# An antibody Fv against a Bacillaceae glutaredoxin-related protein

The surface covered by this antibody Fv spans strands, loops and flanking helices of a glutaredoxin-related protein from Bacillaceae, with hydrophobic side chains lying among charged ones. All structures and binding outcomes described here are computed predictions, and none is an experimental measurement.

Target sequence: MKIVLYSKENCCLCDEAKDILRELQVEWEEVDIYKDERLLERYHLMIPVIEMNGDIVAYGRIHKDVIRKRLQQIRSS

Starting Fv: VH: QVQLVQSGAEVKKPGASVKVSCKAFGYTSTDAYIHWVRQAPGQGLEWVGWIDLENGDTNYAQKFQGRVTMTRDTSISTAYMELSRLRSDDTAVYYCARLEAAQVDEAIWGQGTMVTVSS VL: DIQMTQSPSSVSASVGDRVTIACRASESVEVALNWYQQRPGKAPQLLIYAAGTLGSGVPSRFSGSGSGTDFTLTINSLQPEDFATYYCQQTWATDKTFGGGTKLEIK

Predicted starting complex, target first:
Amino acid sequence: MKIVLYSKENCCLCDEAKDILRELQVEWEEVDIYKDERLLERYHLMIPVIEMNGDIVAYGRIHKDVIRKRLQQIRSS
Amino acid sequence: QVQLVQSGAEVKKPGASVKVSCKAFGYTSTDAYIHWVRQAPGQGLEWVGWIDLENGDTNYAQKFQGRVTMTRDTSISTAYMELSRLRSDDTAVYYCARLEAAQVDEAIWGQGTMVTVSS
Amino acid sequence: DIQMTQSPSSVSASVGDRVTIACRASESVEVALNWYQQRPGKAPQLLIYAAGTLGSGVPSRFSGSGSGTDFTLTINSLQPEDFATYYCQQTWATDKTFGGGTKLEIK
Repeated sequence: MKIVLYSKENCCLCDEAKDILRELQVEWEEVDIYKDERLLERYHLMIPVIEMNGDIVAYGRIHKDVIRKRLQQIRSS
Repeated sequence: QVQLVQSGAEVKKPGASVKVSCKAFGYTSTDAYIHWVRQAPGQGLEWVGWIDLENGDTNYAQKFQGRVTMTRDTSISTAYMELSRLRSDDTAVYYCARLEAAQVDEAIWGQGTMVTVSS
Repeated sequence: DIQMTQSPSSVSASVGDRVTIACRASESVEVALNWYQQRPGKAPQLLIYAAGTLGSGVPSRFSGSGSGTDFTLTINSLQPEDFATYYCQQTWATDKTFGGGTKLEIK
């Protein structure tokens, strides 16, 4: 299972998203959108963005219950 | 610009297997997923599964579990879908679609492969 | 398994019209919903991802809205090239199920 967090530095919502991922005890790849002009253009109004197995599952204000539910769907299949 | 070219049409008998290929041309990375989607004549779209080109992990729709195998050969930029124990209701056009990681806003589709299963 | 129900199954409209297509999930899929356009004899093409975000190169006359179980695709000022079949797809569950499709025909 692959989890990617699209973020930037000095981002309160991104910090909250990381706290949630830590609490759920999952590994993730963190991608700073400011290091890639395409990612910046695509996601700068959406960050933080959580992608799981290639699908965007949540963005902006991240809720732990949403992420937990999605993890349960993947694990039960 | 990436293009996906699929193998040609197949005619099979019930009980046989078919292996459809999907070759990428142009710049490609392995940080991508290949989805397989089929469409029976006059019907809607049906998701078959995906393969992660980076590590080879797969996920299959439950109705195809035990009958479908998805593989890839990154050295020739090609993904495969093999469907076994074919039935007449497996008659469909089979599409591959490439989704790059971090580029979910852009999906690239192959031209489709007609698989006909008839006795 | 999440069942996706589209309505209507077909719609007739004229160039310049506004058309709205509905998609309902049997359980919440949050924002994990895509819309596709399929022109006759062609592969599908992505229109909308994450419920309301336009795919690359998609004209702004297309918009998507909704979250949870109820979603809509809206086409403002219908153009001749928009006569096609439209599908929703949930990407929340492992089985990425499609809706049954909505055929948009010229009146």

Binder residues carry the prefix H: for the heavy chain or L: for the light chain, and target residues have none. Numbering is sequential along each chain and follows no antibody scheme. Each design is compared with the parent sequence, meaning the best one up to that point.

In the starting model, CDR-H1 and CDR-H2 cover the target loop at N53 and G54 and pair with K2. CDR-H3 reaches Y6, L39, R42 and I56. The light chain lies along the strand from D55 to Y59 and the helix from V66 to Q73.

## The CDR-H3 tip and the target segment from N53 to I56

V to L at position H:104 leaves the ranking about the same. Valine rests against I56, whereas leucine gives up that contact and makes a backbone hydrogen bond to R42. Its neighbours H:Q103 and H:D105 stop packing against R42, so gains and losses may cancel. Valine stays.

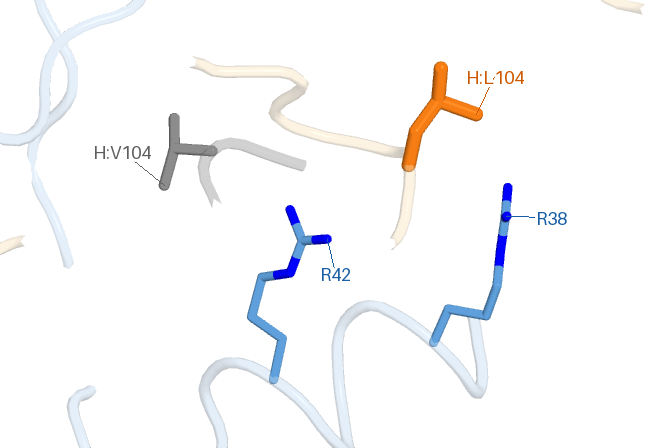
V to L at position H:104 near R38 and R42, with the old binder laid onto the new pose, the old side chain in gray, the new one in orange and target residues in blue. The close-ups each come from a single predicted structure, whose polar contacts are dashed; the text counts only contacts that most of the models share.

Y to H at position H:33 is predicted to impair binding and is dropped. The tyrosine in CDR-H1 lies against N53 and G54. Histidine is smaller and more polar and may cover this loop less well, but the variant has no reliable pose to confirm that.

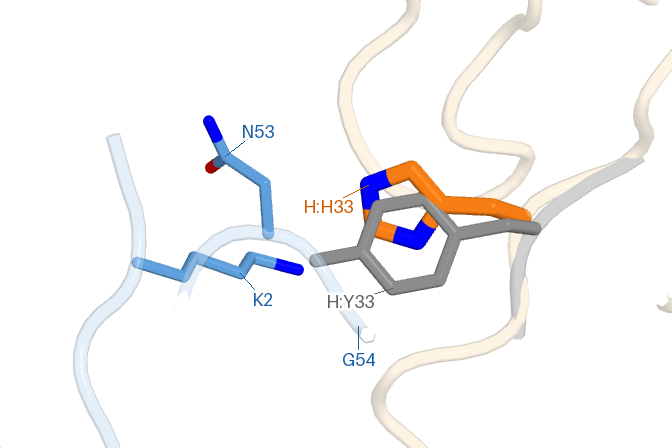
Y to H at position H:33 near K2, N53 and G54, with the variant laid onto the parent's pose.

With Q to A at position H:103, the predicted effect is neutral, and the parent sequence stands. Glutamine packs against R42, while alanine only grazes R38 and R42. The long side chain therefore seems to contribute little.

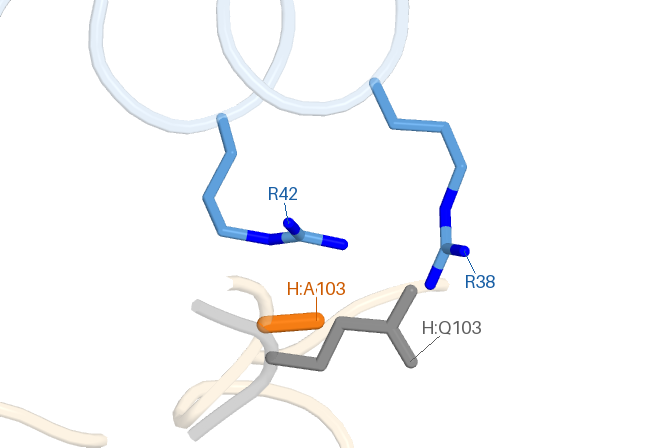
Q to A at position H:103, beside R38 and R42.

A to D at position L:32 ranks far lower and is not kept. The CDR-L1 alanine just brushes I56, and the aspartate variant cannot be placed with confidence. One plausible cause is the cost of stripping water from a carboxylate next to a hydrophobic side chain.

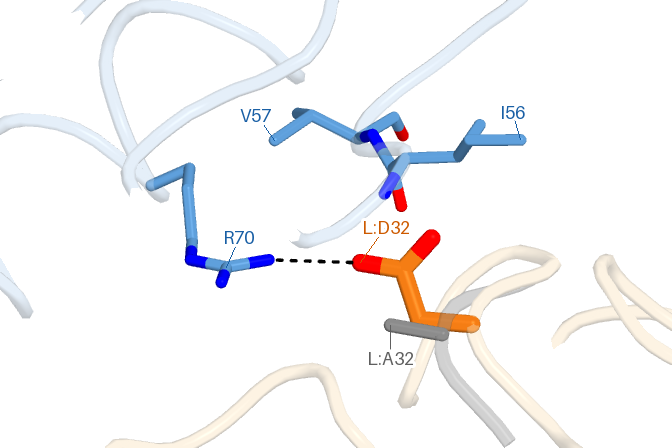
A to D at position L:32, with I56, V57 and R70.

Q to E at position H:103 is about level with the parent by the score. Glutamate trades packing on R42 for a salt bridge with R38, and H:D31 also pairs with K2. Exposed ion pairs compete with water, which may explain the lack of benefit. Glutamine is retained.

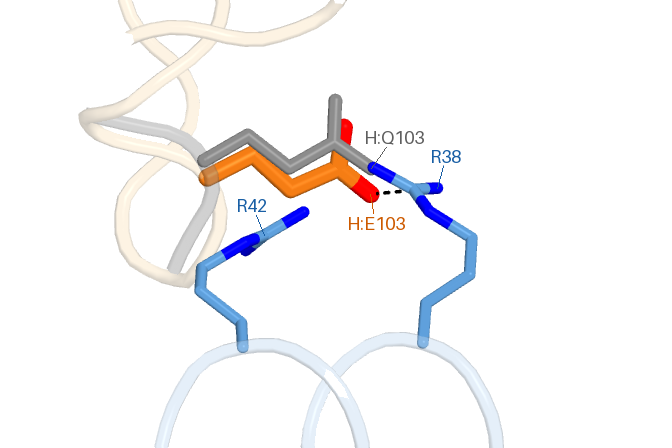
Q to E at position H:103, beside R38 and R42.

## The target's strands and the adjoining loop

For A to R at position H:102, predicted binding is much stronger. Alanine sits against Y6 and L39, with backbone hydrogen bonds to Y6 and R42. Arginine keeps the Y6 packing and the R42 bond, and its long, positive side chain reaches the strand residue E29 to form a salt bridge. That pairing is a likely source of the gain, although L:V31 and L:W92 also acquire contacts. This design becomes the parent sequence.

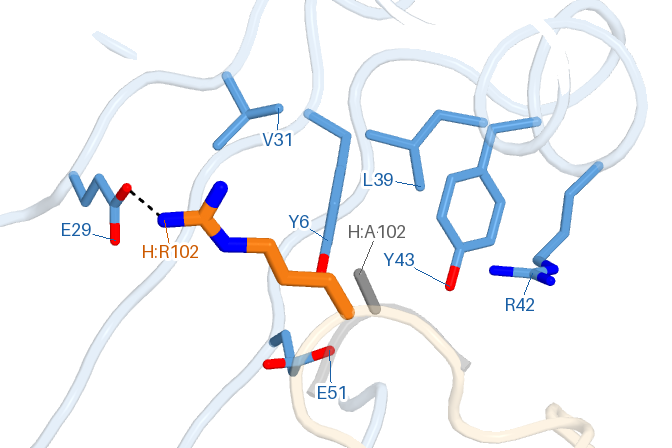
A to R at position H:102, among target residues including Y6, E29, L39 and R42.

On this parent, A to V at position L:32 is inferior by the score. Valine packs against I56 and V57, which alanine only skims, but L:W92 loses its own contact with V57. The light chain gains contacts elsewhere, so the pattern does not clearly explain the decline. Alanine remains in the parent.

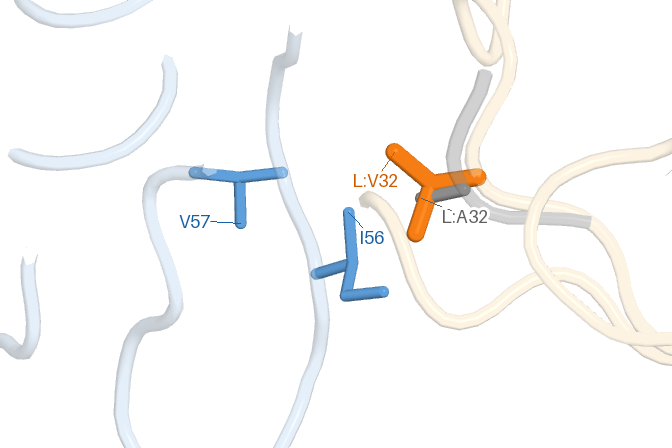
A to V at position L:32, next to I56 and V57.

W to Y at position H:50 makes little predicted difference and is not adopted. Tryptophan in CDR-H2 leans on N53, and tyrosine hydrogen-bonds to it instead. Either aromatic residue appears to suit this polar loop.

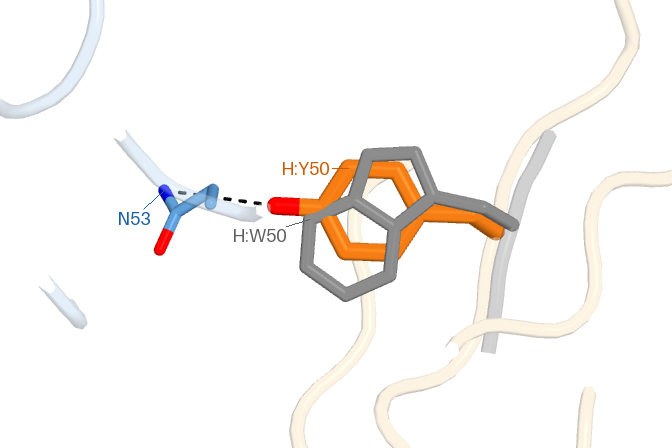
W to Y at position H:50, next to N53.

A to V at position H:101 ranks far higher and is carried forward. Alanine has no consistent contact with the target, and even valine only brushes K2, V4 and E51. Around it, H:D31 gains a salt bridge with K2, H:V104 meets G54 and L:Y49 hydrogen-bonds to Y43, while L:W92 loses its V57 packing and Q73 hydrogen bond. With so little direct contact, the branched side chain may act by shaping CDR-H3 and adjusting how the Fv sits.

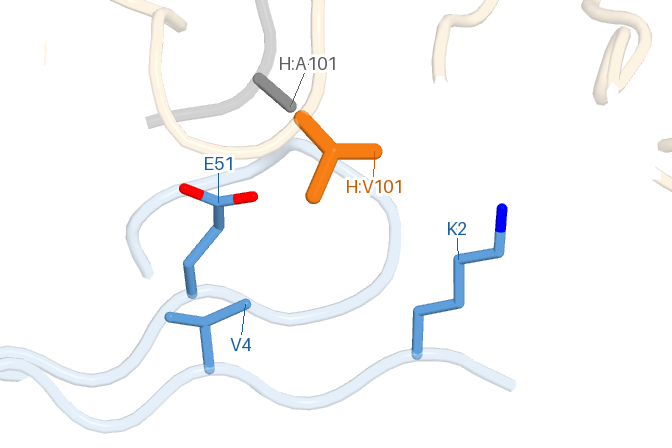
A to V at position H:101, with K2, V4 and E51.

## Around E29, K2 and Y59

R to G at position H:102 has a large negative predicted effect. In the current parent, arginine lies along V4 and E29, forms the E29 salt bridge and bonds to E51 through its backbone. Glycine makes backbone hydrogen bonds to Y6, R42 and E51, but these apparently cannot replace the side chain's charge and packing. It may also loosen the loop. Arginine stays.

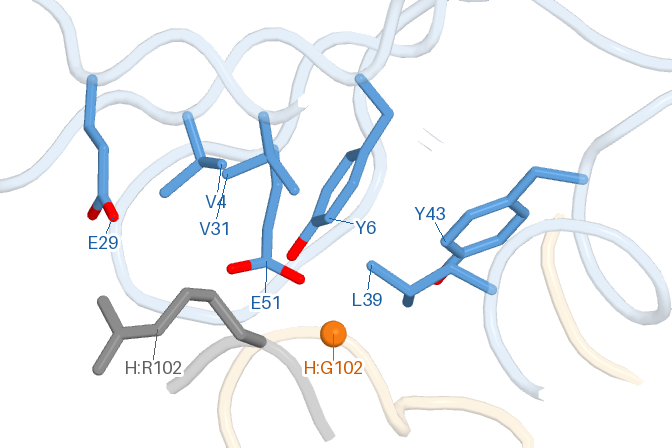
R to G at position H:102, among target residues including V4, Y6, E29 and E51.

Predicted binding is essentially unchanged by E to D at position H:54. The shorter acid preserves the salt bridge with K2 and also packs against it, suggesting that the flexible lysine accommodates either length. The parent keeps glutamate.

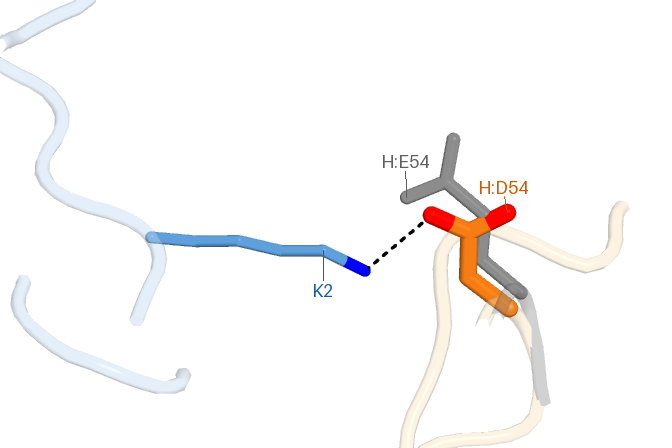
E to D at position H:54, beside K2.

V to L at position L:31 ranks lower and is set aside. Both side chains rest on Y59, but with leucine the framework residue L:Y49 no longer packs against Y43. The longer side chain may nudge the light chain out of position without adding a useful contact.

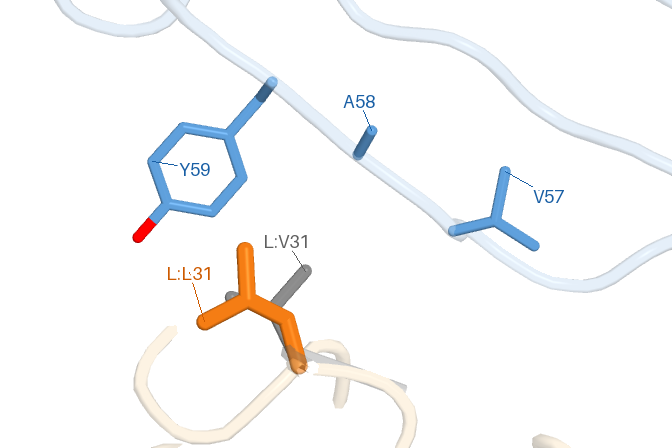
V to L at position L:31, with V57, A58 and Y59.

R to P at position H:102 is predicted to impair binding severely, so arginine is again retained. Proline packs against Y6 and V31 of the target but cannot pair with E29, and H:V104 comes away from G54 and I56. Alanine, flexible glycine and rigid proline all fall well short of arginine, which points to its reach and charge as the useful features.

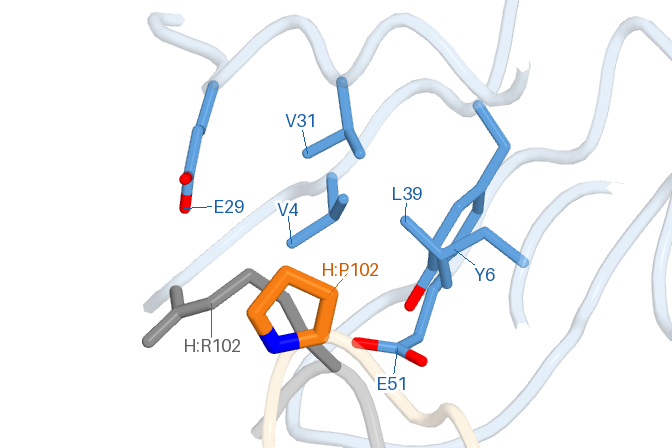
R to P at position H:102, among target residues including V4, Y6, E29 and V31.

## The D55 strand, the N53 loop and the R70 helix

A to V at position L:32, now made in the parent containing H:V101, is superior by the score and joins the parent sequence. Alanine makes only glancing contact with I56, whereas valine packs against D55 and V57. Nearby, L:T91 switches from packing on D55 to hydrogen-bonding with it, and H:D31 and H:V101 settle against K2. The same mutation ranks lower when H:101 is alanine, the only difference between the two backgrounds. H:V101 may seat the Fv so that the extra bulk fits.

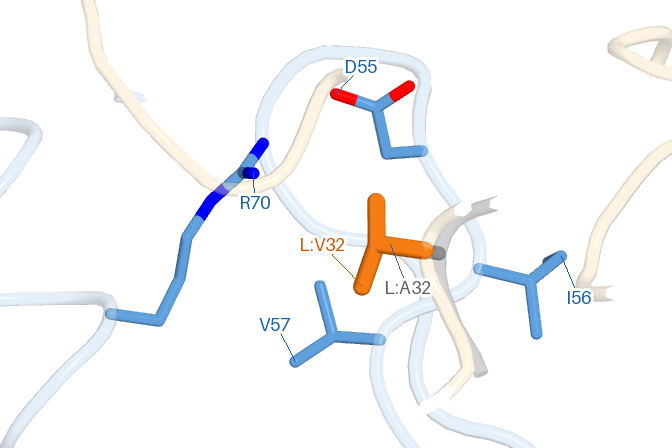
A to V at position L:32, with D55, I56, V57 and R70.

With Y to T at position H:33, predicted binding is far weaker. Threonine makes no lasting contact where tyrosine covers N53 and G54, and both H:D52 and H:E54 lose their salt bridges with K2. Taken with the histidine result, this suggests that the large ring covers the loop and helps position CDR-H2. Tyrosine stays.

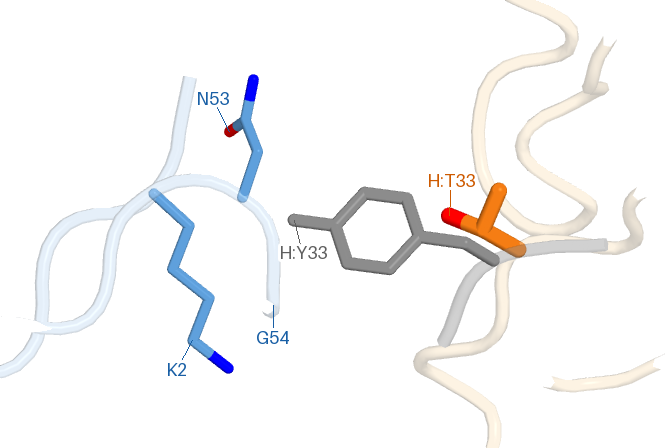
Y to T at position H:33, near K2, N53 and G54.

W to S at position L:92 is far inferior by the score and is discarded. This CDR-L3 tryptophan spreads over V66, K69 and R70, and its backbone bonds to R70. The serine variant yields no dependable pose, but so small a side chain is unlikely to replace an indole lying across valine and the aliphatic stems of lysine and arginine.

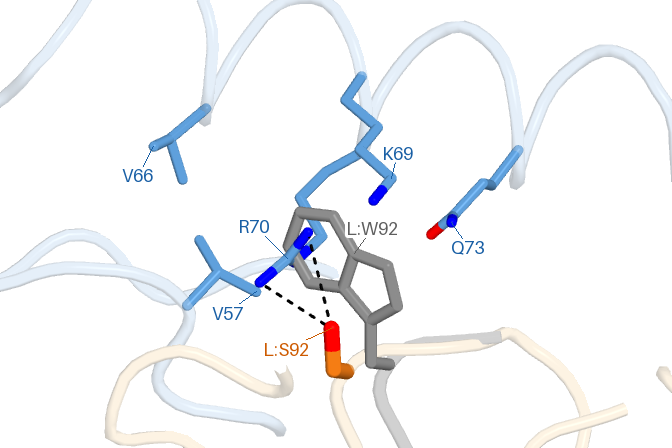
W to S at position L:92, with V57, V66, K69, R70 and Q73.

The predicted effect of V to I at position L:32 is strongly negative, and valine is kept. Isoleucine contacts I56 and V57 in place of D55 and V57. Farther away, H:D31 and H:V101 stop packing against K2, and H:N59 loses a hydrogen bond to S77. The added methylene may overfill the site and displace the whole Fv.

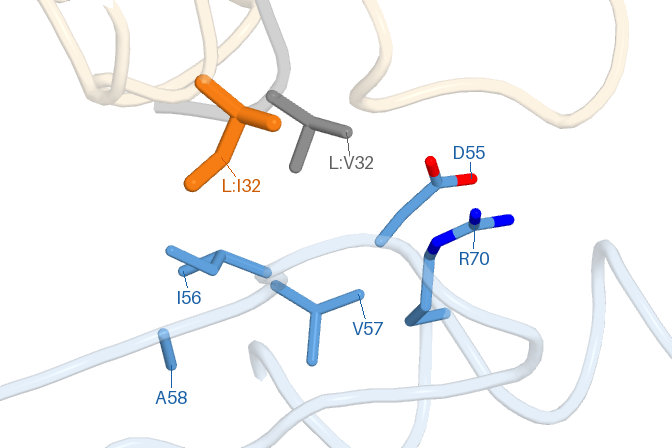
V to I at position L:32, with D55, I56, V57, A58 and R70.

T to S at position L:91 ranks alongside the parent, which remains unchanged. Both residues hydrogen-bond to D55 and, through the backbone, to R70, so threonine's methyl group seems dispensable. A new hydrogen bond from H:Y33 to N53 brings no evident advantage.

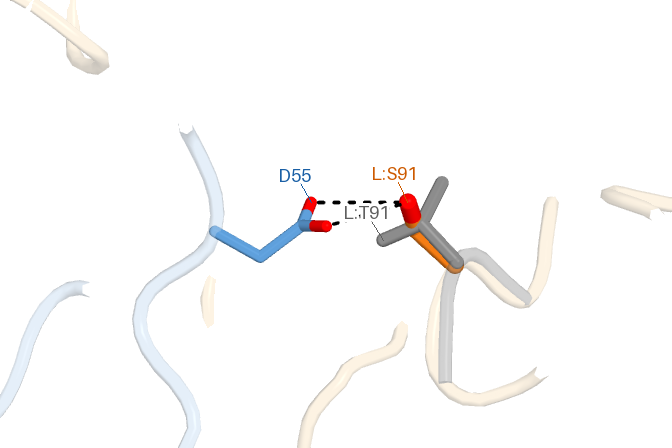
T to S at position L:91, beside D55.

## The interface as a whole

The best design ranks far higher than the start and has a confidently predicted interface. It combines A to R at position H:102, A to V at position H:101 and A to V at position L:32.

Final Fv: VH: QVQLVQSGAEVKKPGASVKVSCKAFGYTSTDAYIHWVRQAPGQGLEWVGWIDLENGDTNYAQKFQGRVTMTRDTSISTAYMELSRLRSDDTAVYYCARLEVRQVDEAIWGQGTMVTVSS VL: DIQMTQSPSSVSASVGDRVTIACRASESVEVVLNWYQQRPGKAPQLLIYAAGTLGSGVPSRFSGSGSGTDFTLTINSLQPEDFATYYCQQTWATDKTFGGGTKLEIK

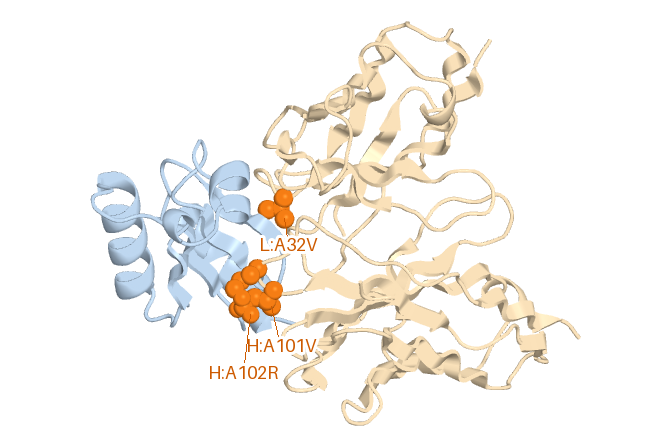
The final complex, with the target in pale blue, the binder in pale orange and the side chains that differ from the start as orange spheres.

In CDR-H3, the predictions favor a long, positive side chain at H:102 that reaches E29, with valine beside it at H:101. They also favor large aromatic residues on two patches: tyrosine at H:33 over N53 and G54, and tryptophan at L:92 across V66, K69 and R70. The fit at L:32 is narrow and depends on context, with valine preferred to alanine only when H:V101 is present.

Other positions allow more choice in the models. H:50 accepts tryptophan or tyrosine, H:54 either acid, L:91 threonine or serine, H:104 valine or leucine, and H:103 glutamine, alanine or glutamate. An added salt bridge or hydrogen bond at such sites need not raise the ranking.

The predictions argue against shrinking the aromatic residues at H:33 and L:92, removing the arginine at H:102, placing aspartate or isoleucine at L:32, and lengthening L:V31 to leucine. Along the strand from D55 to Y59, they favor compact hydrophobic side chains at L:31 and L:32, no larger than valine.